# Side-chain changes in a minibinder against a DUF930 protein

The target was a DUF930 domain-containing protein from Hyphomicrobiales, possibly a single domain of the full protein. Its site combined a helical face rich in alanine and arginine, several acidic side chains, a short strand with its adjoining loop, and the C-terminal tail.

Target sequence: MIRPSRMLSERALADPRSRAARRALATLAGEERIAQLCDLEAMEQIHAWQPGYQPDRLVDYARADTRLRETTFTATGGAFRSHRTWYEVSFHCELDASLAKVVSFAFKVGEPIPREEWSALSLPARH

Starting binder, 74 residues: MKGLTKNEQVGLYFYLEFKKEDENLPEESRREYTSIQKIIFKKYPEEVELYDEAPKELGFGPQRKFRKVARRLQ

A model of the two together, with the target as the first chain:
Amino acid sequence: MIRPSRMLSERALADPRSRAARRALATLAGEERIAQLCDLEAMEQIHAWQPGYQPDRLVDYARADTRLRETTFTATGGAFRSHRTWYEVSFHCELDASLAKVVSFAFKVGEPIPREEWSALSLPARH
Amino acid sequence: MKGLTKNEQVGLYFYLEFKKEDENLPEESRREYTSIQKIIFKKYPEEVELYDEAPKELGFGPQRKFRKVARRLQ
């Protein structure tokens, strides 16, 4: 797994262009909010790792349910979309004690997911 | 929507949008899903617009919401 030294999601949310994302996040609580923060971190980290990826969606439960244990959110069978293709991704995401921001992250990008599998995995083609 | 919270209704909107991506979806079902979506949008236009726009900015959004609704429908 790749373990970046810098977290990216807090800065991404602070961007003036991220107003809708901040508003949407403010409507969420509990595991749903944690998952969205971690998904954002994953997409930012994937792009920073290989800029040819431009993630615009992430479904963290595509191939396996996620797990939250205290402050650690784990996706073992996630998927992200870049340039209208879905790719496998797995990640570990640790938040601070207040569950407000990501403090540790590790991820692995896998293979493209064959298009015929997208519907069964709840992976949208157009949104 | 009988028995669904606001968040579940907004999630249903996006679940139906996903279902409409199926090229083999019968036209009658497509019309029914669109009618339901119109009712939801009339009730919660800001929430639907927010969750439609947020994914375009940062790539997160309604996917977990419609998974929860999809599990209830299955």

All structures and outcomes here were computed by prediction, and none was measured in an assay. Each candidate was made from the best design so far, the incumbent, and compared with it.

## K56E+L58Q

In binder helix 3, K56 had no steady partner, while L58 rested against target S18, A21 and L40. The K56E+L58Q variant showed reduced predicted binding and could not be placed reliably on the target. Putting a polar amide into a largely nonpolar contact was a plausible cause, although the charge reversal could have contributed.

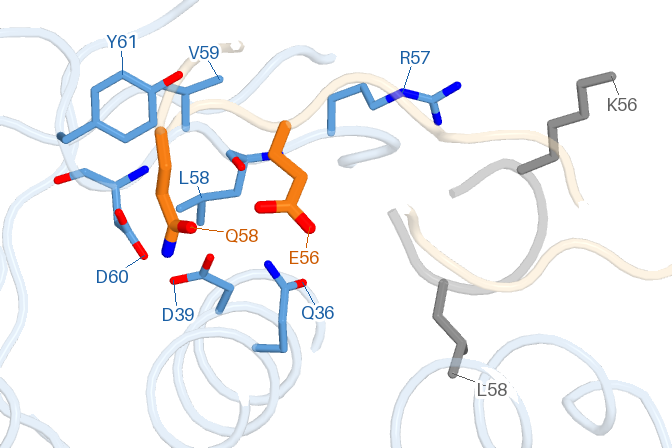
L58Q and K56E laid onto the earlier pose near target Q36, D39 and R57 to Y61, with old side chains gray, new ones orange and target residues blue. These views use one predicted model apiece and draw its polar contacts as dashes; the text goes by what most predictions agree on, which may be fewer bonds.

## F60L

Binder F60, in the loop after helix 3, lay across target A21, A24, L25 and Q36. The prediction flagged F60L as probably looser than the incumbent, with no dependable pose. Leucine kept the position hydrophobic, so the breadth of the ring seemed to matter.

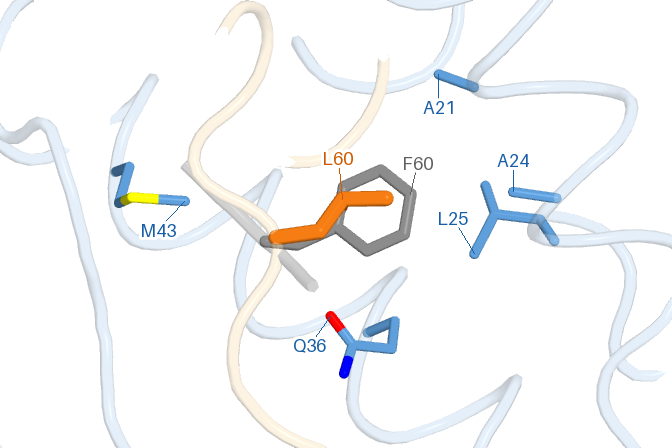
F60L beside target A21, A24, L25, Q36 and M43.

## A54L

A54, in binder helix 3, only grazed target A20, A21 and A24. The A54L variant was predicted to associate less readily than the incumbent. Its placement was uncertain, but leucine probably needed more room than the two helices left between them.

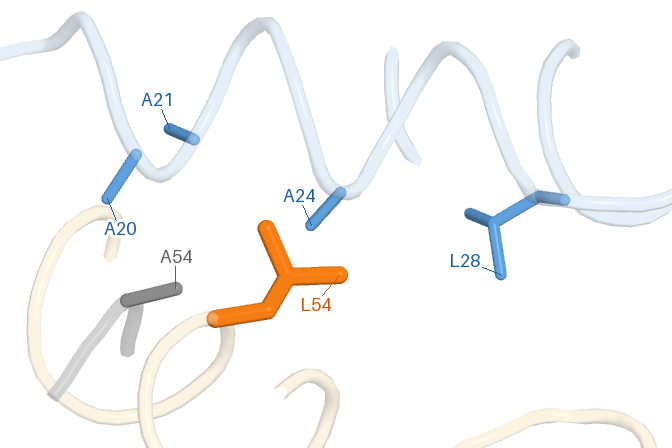
A54L facing target A20, A21, A24 and L28.

## E21R+G61D

E21, in binder helix 1, lay along target P124, A125 and R126, hydrogen bonding to the backbone of the last two. The backbone of binder loop residue G61 bonded to target Q36. The E21R+G61D variant gained predicted affinity and became the incumbent.

R21 bonded to the backbone of target R126 and H127, while D61 kept the Q36 bond and added one to target Y61. Binder R64 also reached target E32 and Y61, and binder R67 reached target S122, though binder P55 left target R57. This comparison could not divide the credit between the two changes.

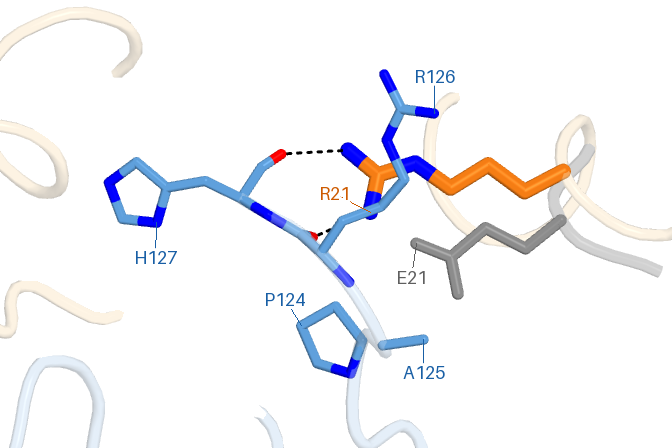
E21R alongside target P124, A125, R126 and H127.

## E57I

E57, in binder helix 3, touched target R17, S18 and A20 and hydrogen bonded to the backbone of target R19, A20 and A21. The E57I variant showed far poorer predicted binding and gave no trustworthy complex. The carboxylate had probably capped exposed amide groups at the start of the target helix, which isoleucine could not do.

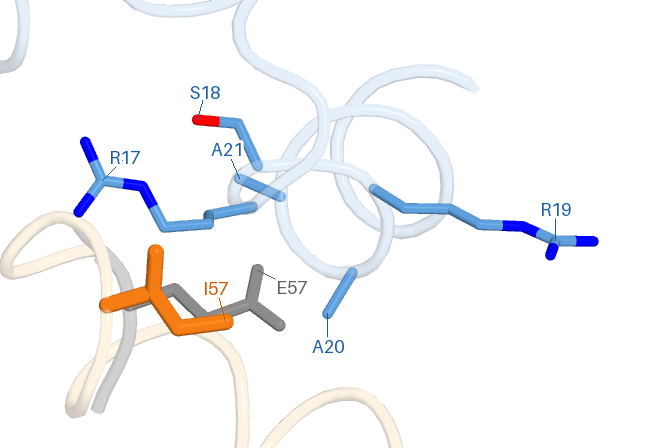
E57I next to target R17 through A21.

## R67H

R67, in binder helix 4, leaned on target Y61 and hydrogen bonded to target S122. The R67H variant showed improved computed binding and was carried forward. Histidine stayed against Y61, and binder Q63 picked up a bond to the S122 backbone. A compact ring may have suited the tyrosine better than a long, flexible cation.

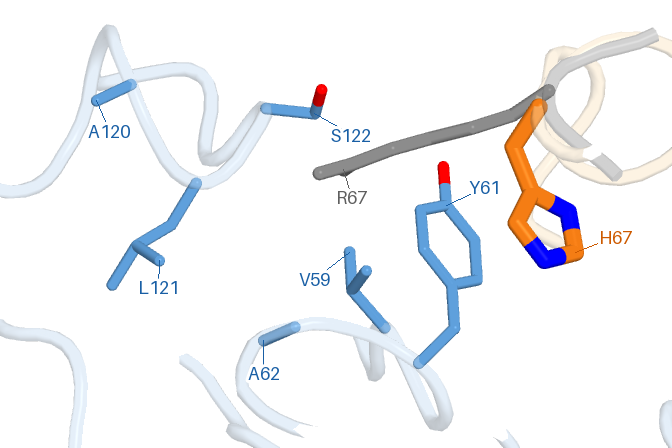
R67H among target V59, Y61, A62 and A120 to S122.

## A54I

Binder A54 still made only glancing contact with target A20, A21 and A24. A54I came out of the calculation as probably looser than the incumbent. Isoleucine pressed against all three alanines, but binder E57 lost its contact with target S18 and its bonds to the R19 and A20 backbone. The extra bulk apparently disturbed the helix cap, a reading consistent with A54L.

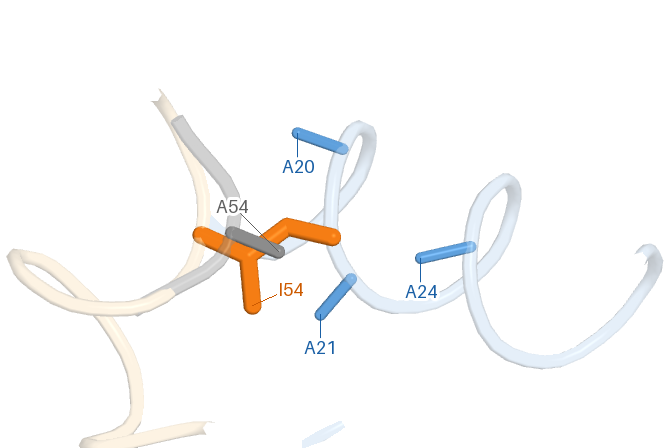
A54I opposite target A20, A21 and A24.

## E57I+R71N

Binder E57 held the backbone of target R19 to A21, and R71, in binder helix 4, formed a salt bridge with target D65. The E57I+R71N variant was expected to associate far less readily than the incumbent, and its pose was unresolved. E57I alone had already been very costly, so little could be concluded about asparagine.

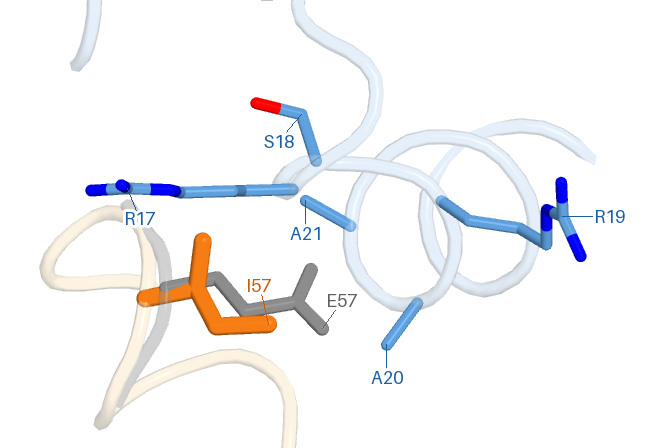
The E57I change of this pair, with target R17 through A21.

## Y51V

Y51, in binder helix 3, covered target A24 and hydrogen bonded to target T27. The Y51V variant lost a great deal of predicted affinity. No reliable structure emerged, but valine lacked the hydroxyl and presumably the reach for those contacts.

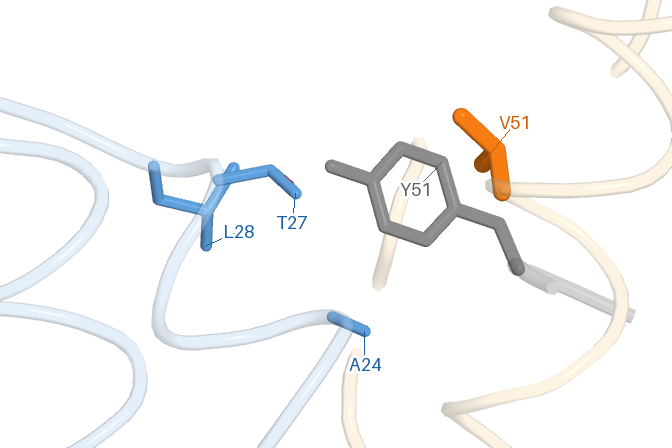
Y51V near target A24, T27 and L28.

## L50K+R64S

L50, in binder helix 3, sat on target A20, R23 and A24. R64, in helix 4, formed salt bridges with target E32 and D60, touched A35 and Y61, and hydrogen bonded to T66. The L50K+R64S variant showed much poorer modelled binding, with no settled pose. Lysine may have been repelled by target R23, and serine was probably too short to maintain the arginine's network. Either could have dominated.

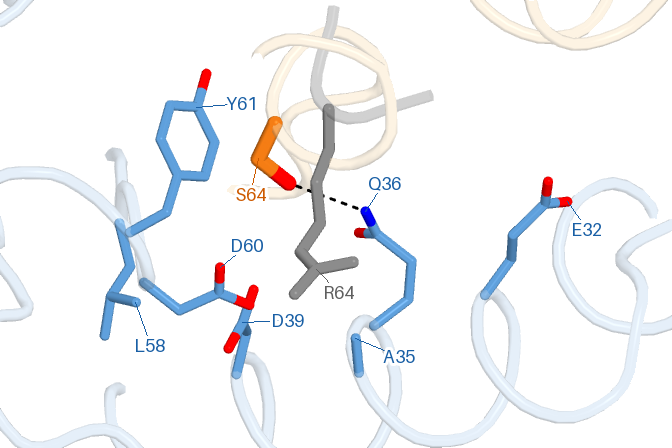
R64S with target E32, A35, Q36, D39, D60 and Y61.

## R21E+R71K

Binder R21 bonded to the backbone of target R126 and H127, while binder R71 paired with target D65. The R21E+R71K variant showed greatly improved predicted binding and became the incumbent.

The restored glutamate again lay along target P124 to R126 and bonded to the backbone there, and lysine preserved the D65 salt bridge. The fuller contact with the tail offered the more obvious explanation, though neither change was tested alone. If so, the earlier E21R+G61D gain had probably come from the aspartate.

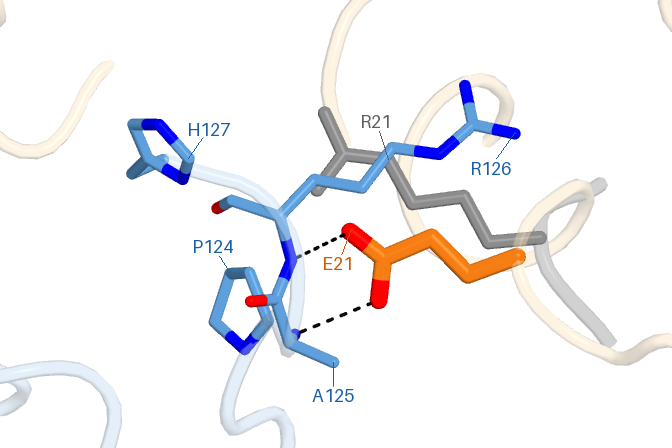
R21E beside target P124 through H127.

## K65L

K65, in binder helix 4, lay against target L28 and E32. K65L was flagged as probably tighter than the incumbent in the prediction and was kept. Leucine merely brushed those two residues, while N7 in binder helix 1 gained a hydrogen bond to the target T27 backbone. The local contacts did not explain the improvement.

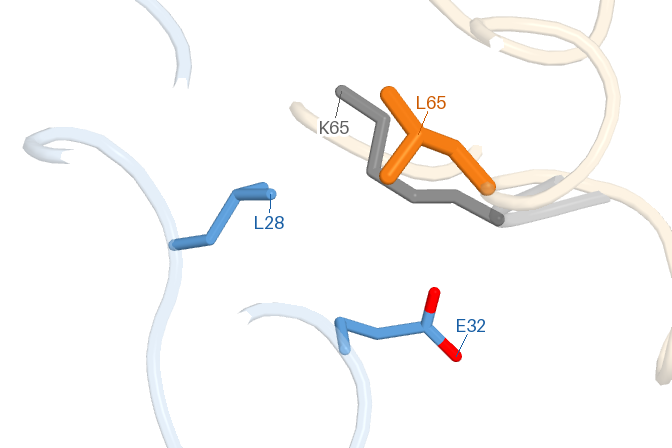
K65L near target L28 and E32.

## R64G

Binder R64 still linked target E32, A35, D60, Y61 and T66. The R64G variant was computed to associate less readily than the incumbent. Glycine retained only a faint contact with Y61, although binder Q63 now met target P124. Loss of the salt bridges was the likely cost, perhaps compounded by glycine's low helix propensity.

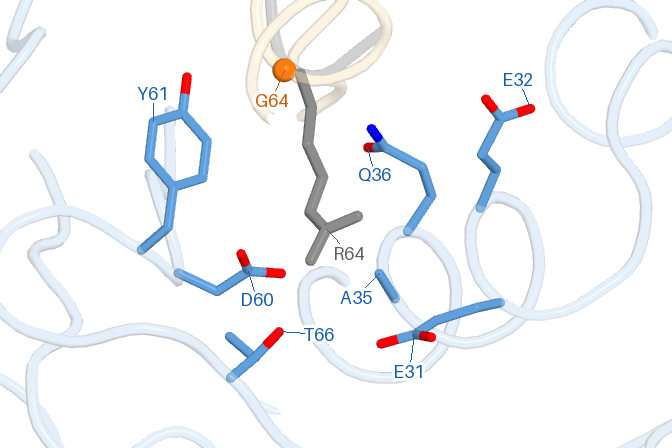
R64G amid target E31, E32, A35, D60, Y61 and T66.

## F18P+L50Y

F18, in binder helix 1, nestled against target S119, S122, L123 and P124, and binder L50 against target A20, R23 and A24. The F18P+L50Y variant suffered a large loss of predicted affinity.

Proline made no lasting contact, and tyrosine kept R23 and A24 but lost A20. Binder E21 gave up part of its hold on the tail, and binder N7 its bond to target T27. Proline probably distorted helix 1 besides removing the ring, but the tyrosine's share remained unknown.

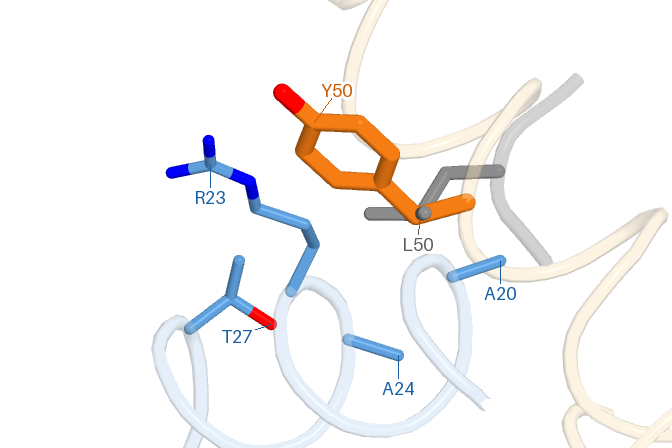
L50Y facing target A20, R23, A24 and T27.

## D61S

Binder loop residue D61 bonded through its backbone to target Q36. The D61S variant showed far poorer computed binding. Serine kept that bond and added one to the backbone of target L58, yet binder N7, L58 and R64 lost contacts with target T27, S18 and T66, respectively. The serine's own contacts did not account for so large a drop. Aspartate may have helped position the loop, or offered favorable charge near target R57.

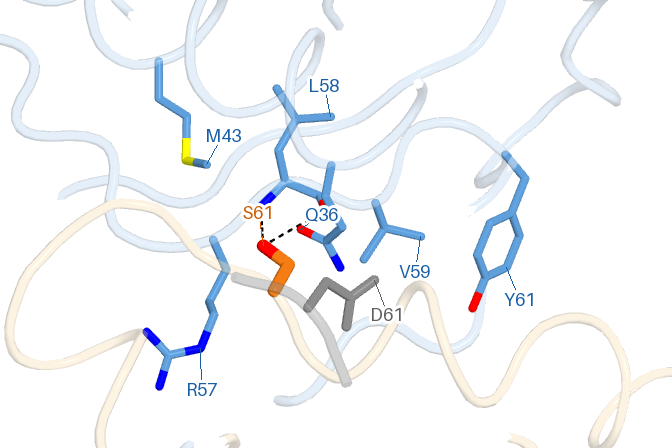
D61S with target Q36, M43, R57, L58, V59 and Y61.

## A54L+R64I

Binder A54 now rested on target A20, and binder R64 maintained its network around target E32 and D60. The A54L+R64I variant showed sharply reduced predicted binding.

Leucine contacted target A20, A21 and A24, but binder E57 lost the same capping bonds as with A54I. Isoleucine retained only target Y61. New contacts between the binder loop and target L58, V59 and Y61 did not compensate. Given the single changes at these positions, both crowding and lost salt bridges probably contributed.

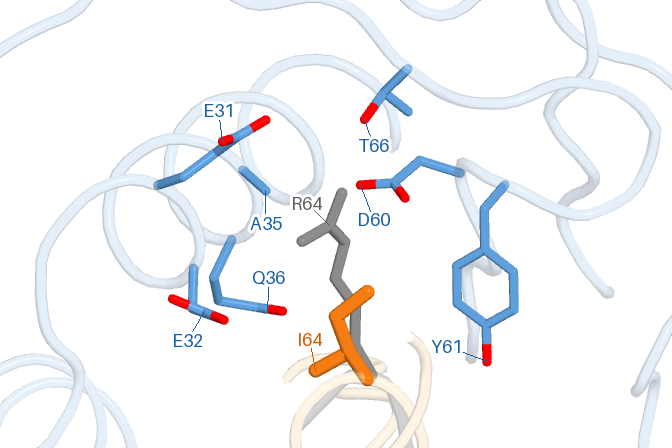
R64I among target E31, E32, A35, D60, Y61 and T66.

## G61D+K65L+R67H+R71K

The best design was the incumbent established by K65L. It differed from the start by G61D+K65L+R67H+R71K, with position 21 back at glutamate. It was predicted to bind far better than the start, and its interface was modelled with confidence.

Final sequence: MKGLTKNEQVGLYFYLEFKKEDENLPEESRREYTSIQKIIFKKYPEEVELYDEAPKELGFDPQRLFHKVAKRLQ

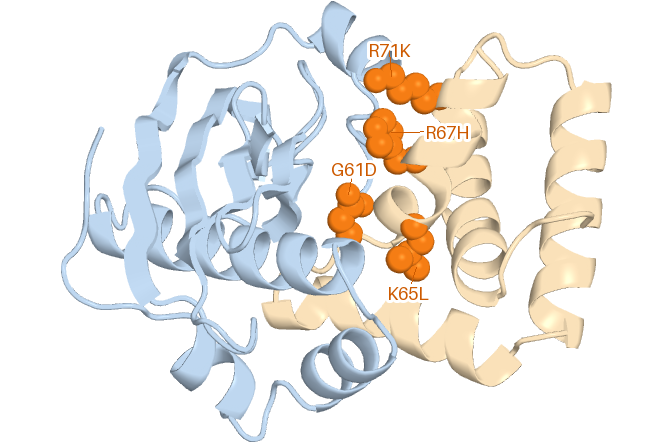
The whole final complex, with the target pale blue, the binder pale orange and side chains that differ from the start as orange spheres.

## What this target wanted from a binder

Against the target's alanine-rich helix, the predictions favored aromatic side chains at binder positions 51 and 60, a small alanine at 54, and a glutamate at 57 to cap the helix. Leucines at 50 and 58 completed that surface, though they were changed only in pairs.

Around the target's acidic residues and Y61, the favored binder had aspartate at 61, arginine at 64 and histidine at 67, with lysine at 71 facing target D65. Leucine was preferred to lysine at 65 for unclear reasons. Binder F18 and E21 held the target's tail, again on evidence from paired changes.

The predictions argued against bulk at 54, smaller aliphatic replacements for the rings at 51 and 60, and removal of the charged side chains at 57, 61 or 64. Proline in helix 1 was also suspect. Added contact at one position did not pay when neighboring hydrogen bonds were lost with it.